The target is a polar amino acid transport system substrate-binding protein from Pseudomonadota.

Target sequence: MKLKSFLAGAALLTIAATQPASAETLNVGSTPTGVPFTFLDVSTNSIQGMMVDLIQAAGKEAGFEVNVQPVDFASLIPSLTSGRIDIISAAMLITDTRKEVINFSDPVMPYGEGIVVAADDNTKISSSFEELAGEVIGVQQGTVYLENLQAAGGFGEVRVYDSLADILSEVNRGRIKAGMGDKPIMAYQLSQGNYPNAKFANYESQYVGSVGLGVRKEDTELLERLNTALSRLKEKGVIDELAAKWGLQ

Starting minibinder sequence: SIFDRVEELIRAGNFEEAQKLLRKLMEKYSEGGSGYSGDEDSRVSESERRAQRRLLELLRLYVEKREEAEA

A model of the two together, with the target as the first chain:
Amino acid sequence: MKLKSFLAGAALLTIAATQPASAETLNVGSTPTGVPFTFLDVSTNSIQGMMVDLIQAAGKEAGFEVNVQPVDFASLIPSLTSGRIDIISAAMLITDTRKEVINFSDPVMPYGEGIVVAADDNTKISSSFEELAGEVIGVQQGTVYLENLQAAGGFGEVRVYDSLADILSEVNRGRIKAGMGDKPIMAYQLSQGNYPNAKFANYESQYVGSVGLGVRKEDTELLERLNTALSRLKEKGVIDELAAKWGLQ
Amino acid sequence: SIFDRVEELIRAGNFEEAQKLLRKLMEKYSEGGSGYSGDEDSRVSESERRAQRRLLELLRLYVEKREEAEA
Repeated sequence: MKLKSFLAGAALLTIAATQPASAETLNVGSTPTGVPFTFLDVSTNSIQGMMVDLIQAAGKEAGFEVNVQPVDFASLIPSLTSGRIDIISAAMLITDTRKEVINFSDPVMPYGEGIVVAADDNTKISSSFEELAGEVIGVQQGTVYLENLQAAGGFGEVRVYDSLADILSEVNRGRIKAGMGDKPIMAYQLSQGNYPNAKFANYESQYVGSVGLGVRKEDTELLERLNTALSRLKEKGVIDELAAKWGLQ
Repeated sequence: SIFDRVEELIRAGNFEEAQKLLRKLMEKYSEGGSGYSGDEDSRVSESERRAQRRLLELLRLYVEKREEAEA
């Protein structure tokens, strides 16, 4: 009598054996503007990216199908909590503030900063940034990295740019010594071959978070299914293969 | 603006050229995790937020006009 499955008429008489409709379909929210994690491919009118491939693979592993819908980033959490979507699959970091509202899967991948330098610069950059003393480092306006670099001090200039692409271009042209930004996004842009004179520095990220799949707090069974699927995908090397496919390494 | 040029291309039915520019804009204004974590303390610039919203509007317009032309 503790199981509601006994209350559902004849279908409950074969509960474990009669999951209706072969596979349930879950609604997945993905941002159309988060290249290469999730983005609208306008030529096919479909959401694509590493996190789309991931949730499709996780669905196959866990026995559900997915309906991937474009949802802008600011609407992802409200869409999840309202029930319009069941899963967030996007470049969404796991944070304590977001955990107050939703749950996250186990980490899909780390998400931290990198430093780009000239392709022939093999300097090891320490956590104090002393190797960049007196140099110009580029950073994107409005990021926590700007505040972190200003607080660290010792640079000749912390130069502010509107985009990561501008930072990469300036390093590639030799106009600034280094640039800091989101490592996965810069890895993707470098993999496109547009910045042949720039590369990642030998630098270990200090401000590391993780990307996770979002679910409603009450959906604990779905969360366990997702985590089991993710564990199996990691064991099979699928997550690493997807990161490589999308230029995220 | 580059956004206005993309809109002109879409409305004129020049979808191939519009697609090329949209791809470049999506790469430039990608909504990764760095500046827009969903926290109110995120410090994405107001100009970047306006560009991201404009880009989303153009993506929706592109899909709409492409479907109209194929009907």

All structures and binding effects here are predicted by computation, not measured in a laboratory.

What does Gly38Pro/Val63Ser do to the starting binder? Predicted binding is essentially unchanged, so the start remains the parent sequence. Ser63, in helix 3, hydrogen-bonds to target Asn45, where valine only rested, while loop residue Pro38 grazes the target. The binder also shifts, trading contacts elsewhere for no apparent gain.

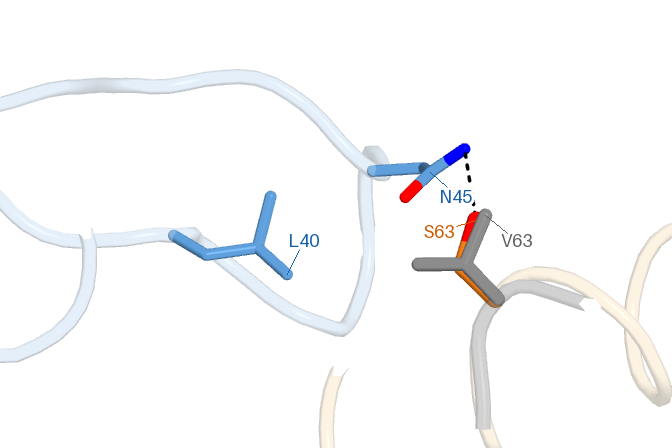
Val63Ser near target Leu40 and Asn45, with the old side chain gray, the new one orange and target residues blue. Each close-up shows one of several predicted models, with close polar atoms joined by dashes; some don't hold up in repeat predictions, and the text doesn't count them.

How does Met26Phe/Glu27Thr/Gly33Tyr fare? It is predicted to diminish binding and is dropped. No reliable complex emerges, so contacts cannot explain why. In the parent sequence, the backbone of loop residue Gly33 hydrogen-bonds to target Tyr111, and a bulky ring might not fit there.

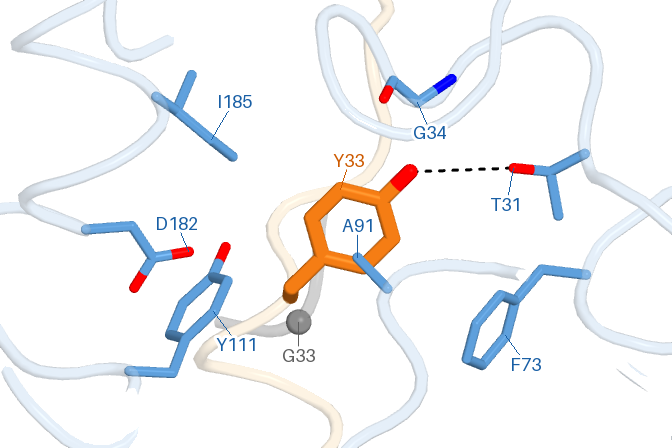
Gly33Tyr near target Tyr111, Asp182 and Ile185.

What follows from the loop edits Ser34His/Asp39His? The design is predicted to bind about as before, and the parent sequence stays. Unlike serine, His34 lies against target Phe73 and makes a backbone hydrogen bond to target Arg98, but binder Tyr36 leaves that phenylalanine, perhaps cancelling the gain. Binder position 39 remains peripheral.

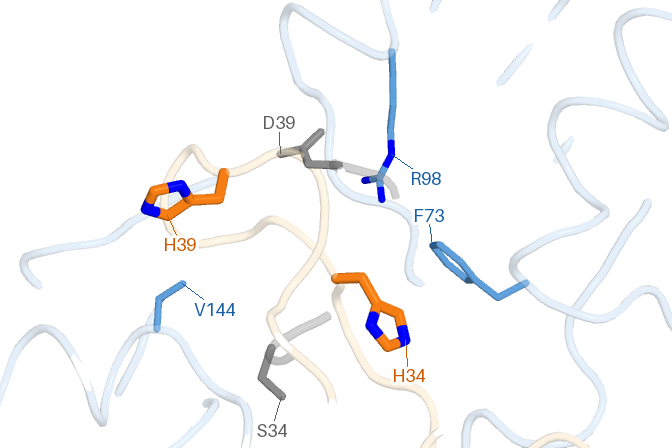
Ser34His/Asp39His near target Phe73, Arg98 and Val144, with the old binder overlaid on the new pose.

What about Met26Gln/Glu48Thr/Val63Ser? These edits are predicted to boost binding and are carried forward. In helix 2, Gln26 turns methionine's glancing contact into a hydrogen bond with the target's Leu40 backbone. Ser63 again bonds to target Asn45, while Thr48 gives up a bond to target Gln140. Since Val63Ser was earlier part of a neutral design, Gln26 is a plausible, unproven contributor.

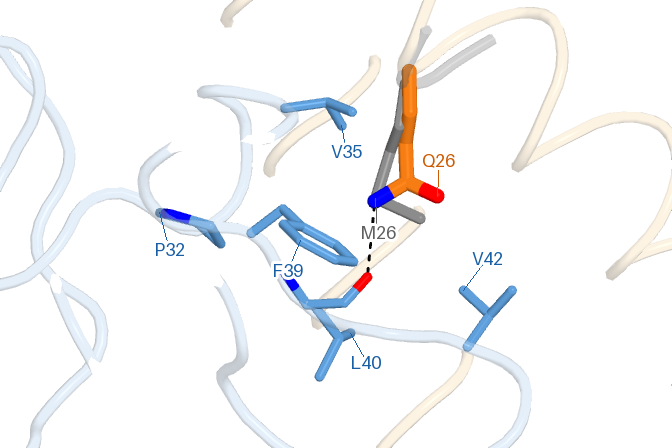
Met26Gln near target Val35 and Leu40.

How does Gln26Met/Ser30Thr/Ser63Val compare? It is predicted to bind more weakly and is set aside. The two reversions remove hydrogen bonds to target Leu40 and Asn45. Thr30 adds contacts with target Thr33, Gly34 and Ile185, but the lost polar anchors may matter more.

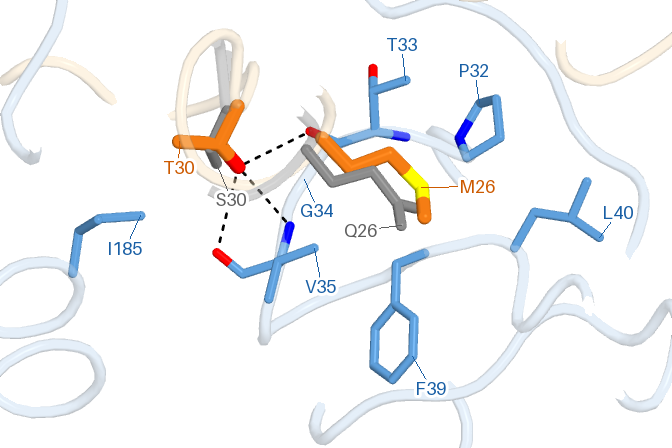
Ser30Thr/Gln26Met near target Thr33, Leu40 and Ile185.

What happens with Ser30Pro/Glu31Asn/Val44Met, all in the loop? The design is predicted to bind more tightly and becomes the parent sequence. Pro30 gives up serine's hydrogen bond to target Val35, Asn31 keeps the backbone pairing with target Thr33, and Met44 makes one with target Gly142, which valine only skimmed. Proline's rigidity may help hold the loop in shape.

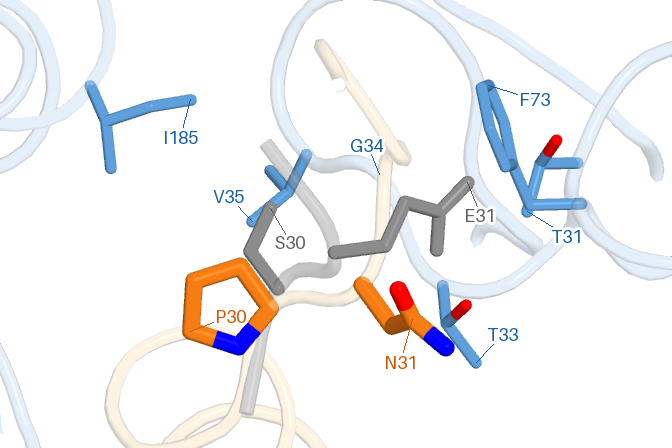
Glu31Asn/Ser30Pro near target Thr33, Val35 and Ile185.

Where does Gly35Asp/Gly38Pro/Thr48Tyr lead? It is predicted to boost binding, and all three edits stay. In helix 3, Tyr48 exchanges threonine's hydrogen bond to the target's Asp162 backbone for packing against target Asp162 and Ser163, plausibly suiting a broad ring. Asp35 only brushes the target and Pro38 makes no lasting contact, yet they may reshape the loop, where binder Gly33 now bonds to target Tyr111 and Asp182.

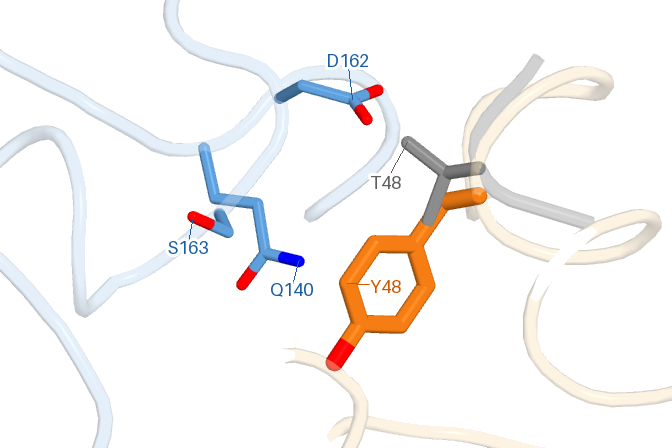
Thr48Tyr near target Gln140, Asp162 and Ser163.

What is the effect of Arg23Gly/Tyr48Gln? The pair is predicted to diminish binding sharply and is discarded. With no dependable pose, any explanation is tentative. The edits remove the arginine lying against target Val42 and the ring covering target Asp162 and Ser163; glycine may also destabilize helix 2.

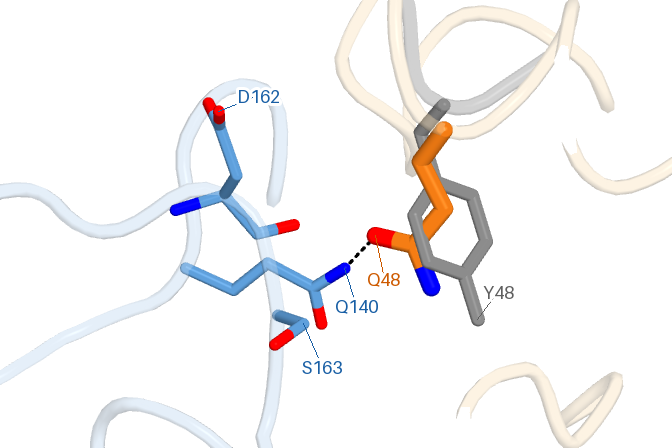
Tyr48Gln near target Gln140, Asp162 and Ser163.

How does the binder respond to Glu27Leu/Arg60Phe? It is predicted to bind more tightly, giving a new parent sequence. Leu27 in helix 2 keeps the backbone bond to target Gln189 and adds packing against target Tyr188. Phe60 in helix 3 trades a salt bridge with target Asp72 for contact with target Pro70. Both target rings plausibly suit nonpolar partners.

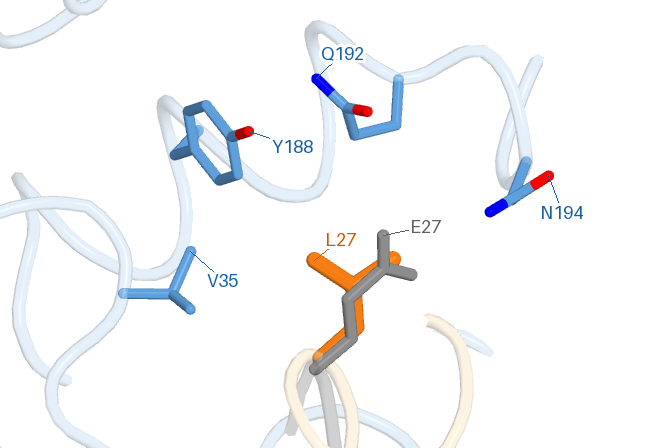
Glu27Leu near target Val35 and Tyr188.

What comes of Lys28Ile/Tyr29Val/Glu40Ser? This design is predicted to bind much more weakly and is dropped. Ile28 loosens lysine's contact with target Ala165, Val29 loses a faint touch on target Thr33, and Ser40 forfeits a salt bridge with target Arg98. Binder Gly33 also loses its hydrogen bonds, suggesting a disturbed loop.

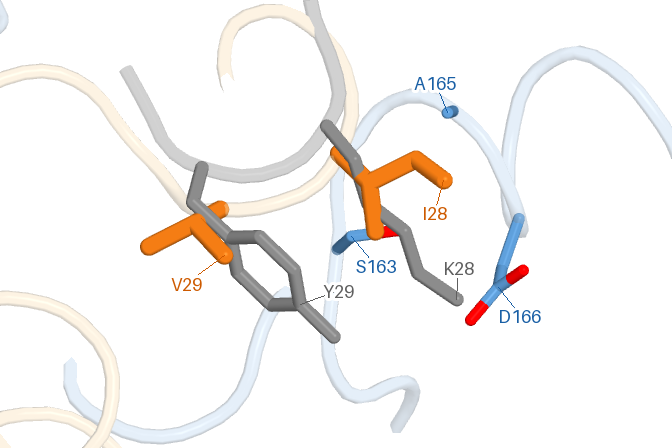
Lys28Ile/Tyr29Val near target Ser163, Ala165 and Asp166.

And Ala18Val/Pro30Ser/Asn31Glu? Predicted binding holds level, and the parent sequence stands. Binder position 18 stays off the interface. Ser30 regains its bond to target Val35 and Glu31 adds contacts around target Thr31 and Phe73, while binder Leu55 leaves target Thr33. Extra contacts need not pay, perhaps because burying polar groups has a cost.

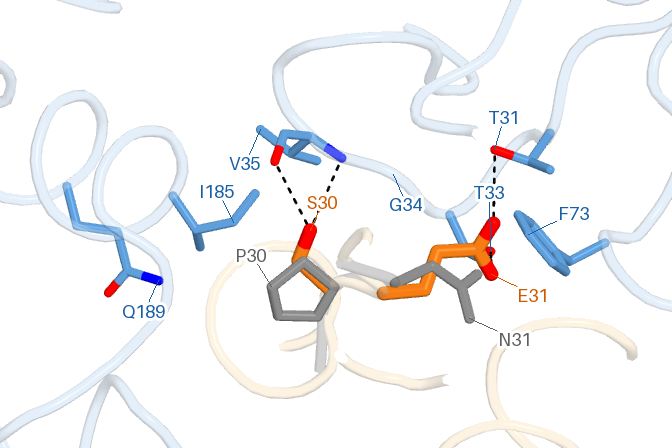
Asn31Glu/Pro30Ser near target Thr31, Thr33 and Val35.

What does Leu27His/Asn31Phe/Leu59Ile do? It is predicted to diminish binding greatly and is not kept. Phe31 reaches target Phe37, Ala91 and Tyr111 but abandons asparagine's hydrogen bonds to target Thr33, possibly displacing the loop. His27 bonds to target Tyr188 while losing target Gln189, and Ile59 exchanges target Pro32 for Val42, so no single edit can be blamed.

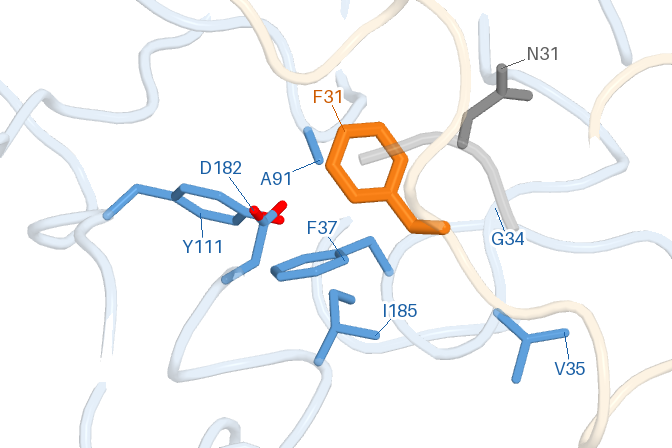
Asn31Phe near target Phe37, Ala91 and Tyr111.

How does Gly32Ser/Gln52His turn out? Both edits are adopted, as together they are predicted to boost binding. In the loop, Ser32 hydrogen-bonds to target Asp182, supplying a hydroxyl that glycine lacks. In helix 3, His52 settles against target Thr33, whereas glutamine had no stable partner. New backbone bonds from binder Ser34 and Tyr36 to target Val144 and Gly142 suggest a better-seated loop.

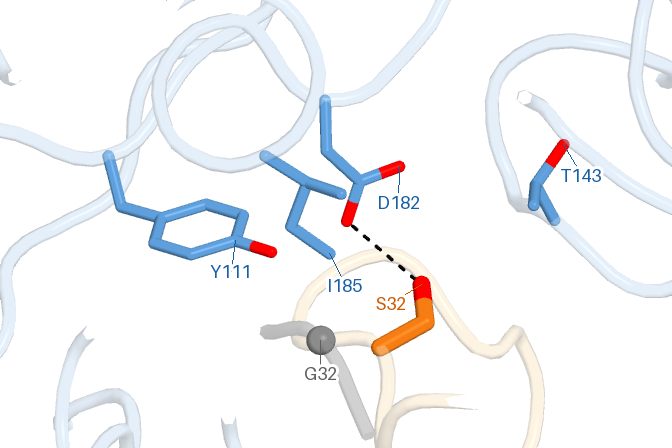
Gly32Ser near target Tyr111 and Asp182.

What results from Pro30Ser/Asp35Lys/Tyr36Asp? The binder is predicted to bind far more weakly, so the parent sequence stays. Ser30 loses proline's contact with target Ile185, and Lys35 makes a backbone bond to target Arg98. Asp36 meets target Thr95, abandoning tyrosine's hold on target Gly142, Val144 and Glu147. Repulsion from that glutamate may help unseat the loop.

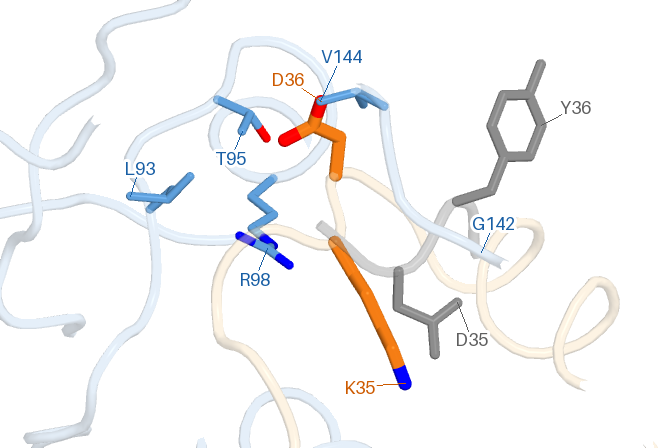
Tyr36Asp/Asp35Lys near target Thr95, Arg98 and Gly142, with the old binder overlaid on the new pose.

What changes with Ser45Lys/Arg66Leu? These edits are predicted to diminish binding substantially and are rejected. Loop residue Lys45 loses serine's hydrogen bond to target Asp162, despite its complementary charge. Leu66 in helix 3 still touches target Asn45, but its side chain cannot replace arginine's bonds to the target backbone at Val42 and Ser43. Either loss could matter.

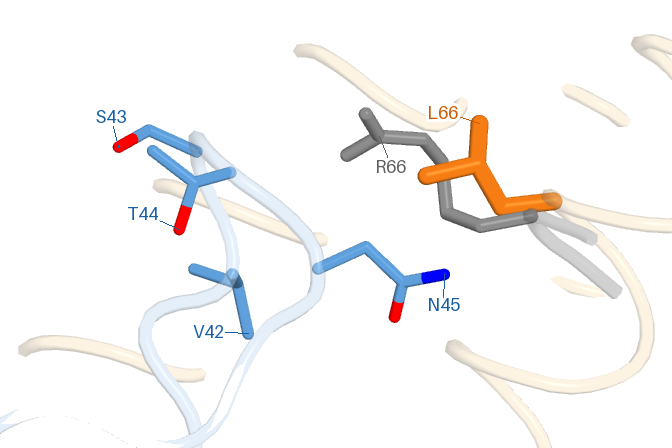
Arg66Leu near target Val42, Ser43 and Asn45.

The best design overall is the one completed by Gly32Ser/Gln52His, and it is predicted to bind far more tightly than the start.

Final sequence: SIFDRVEELIRAGNFEEAQKLLRKLQLKYPNSGSDYSPDEDSRMSESYRRAHRRLLELLFLYSEKREEAEA

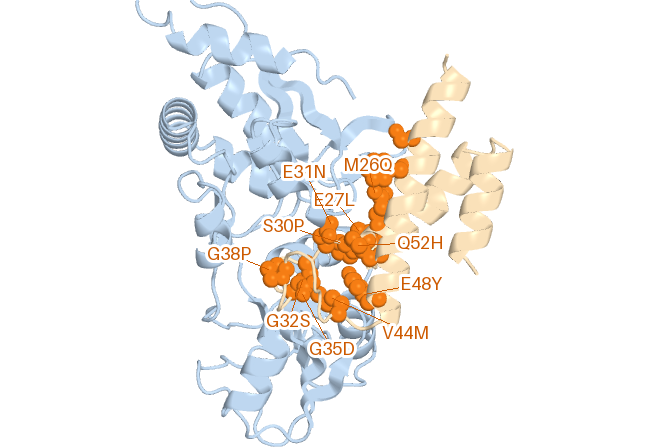
The final complex, with the target pale blue, the binder pale orange and side chains that differ from the start as orange spheres.

The predictions favor helices that offer hydrogen-bonding side chains to the target's Leu40 to Asn45 stretch: binder Gln19, Gln26, Tyr62, Ser63 and Arg66. They also favor nonpolar or ring-shaped side chains at binder positions 27, 48, 52 and 60, facing target Tyr188, Asp162, Thr33 and Pro70 respectively. In the binder's loop, they favor asparagine or glutamate at 31, small residues at 32 and 33 beside target Asp182, tyrosine at 36 and serine at 45.

Changes to avoid in the binder appear to be aromatic bulk at 31 or 33, aspartate at 36, lysine at 45, and removal of Arg23, Glu40 or Arg66. Because the edits come in groups, each of these preferences remains an inference.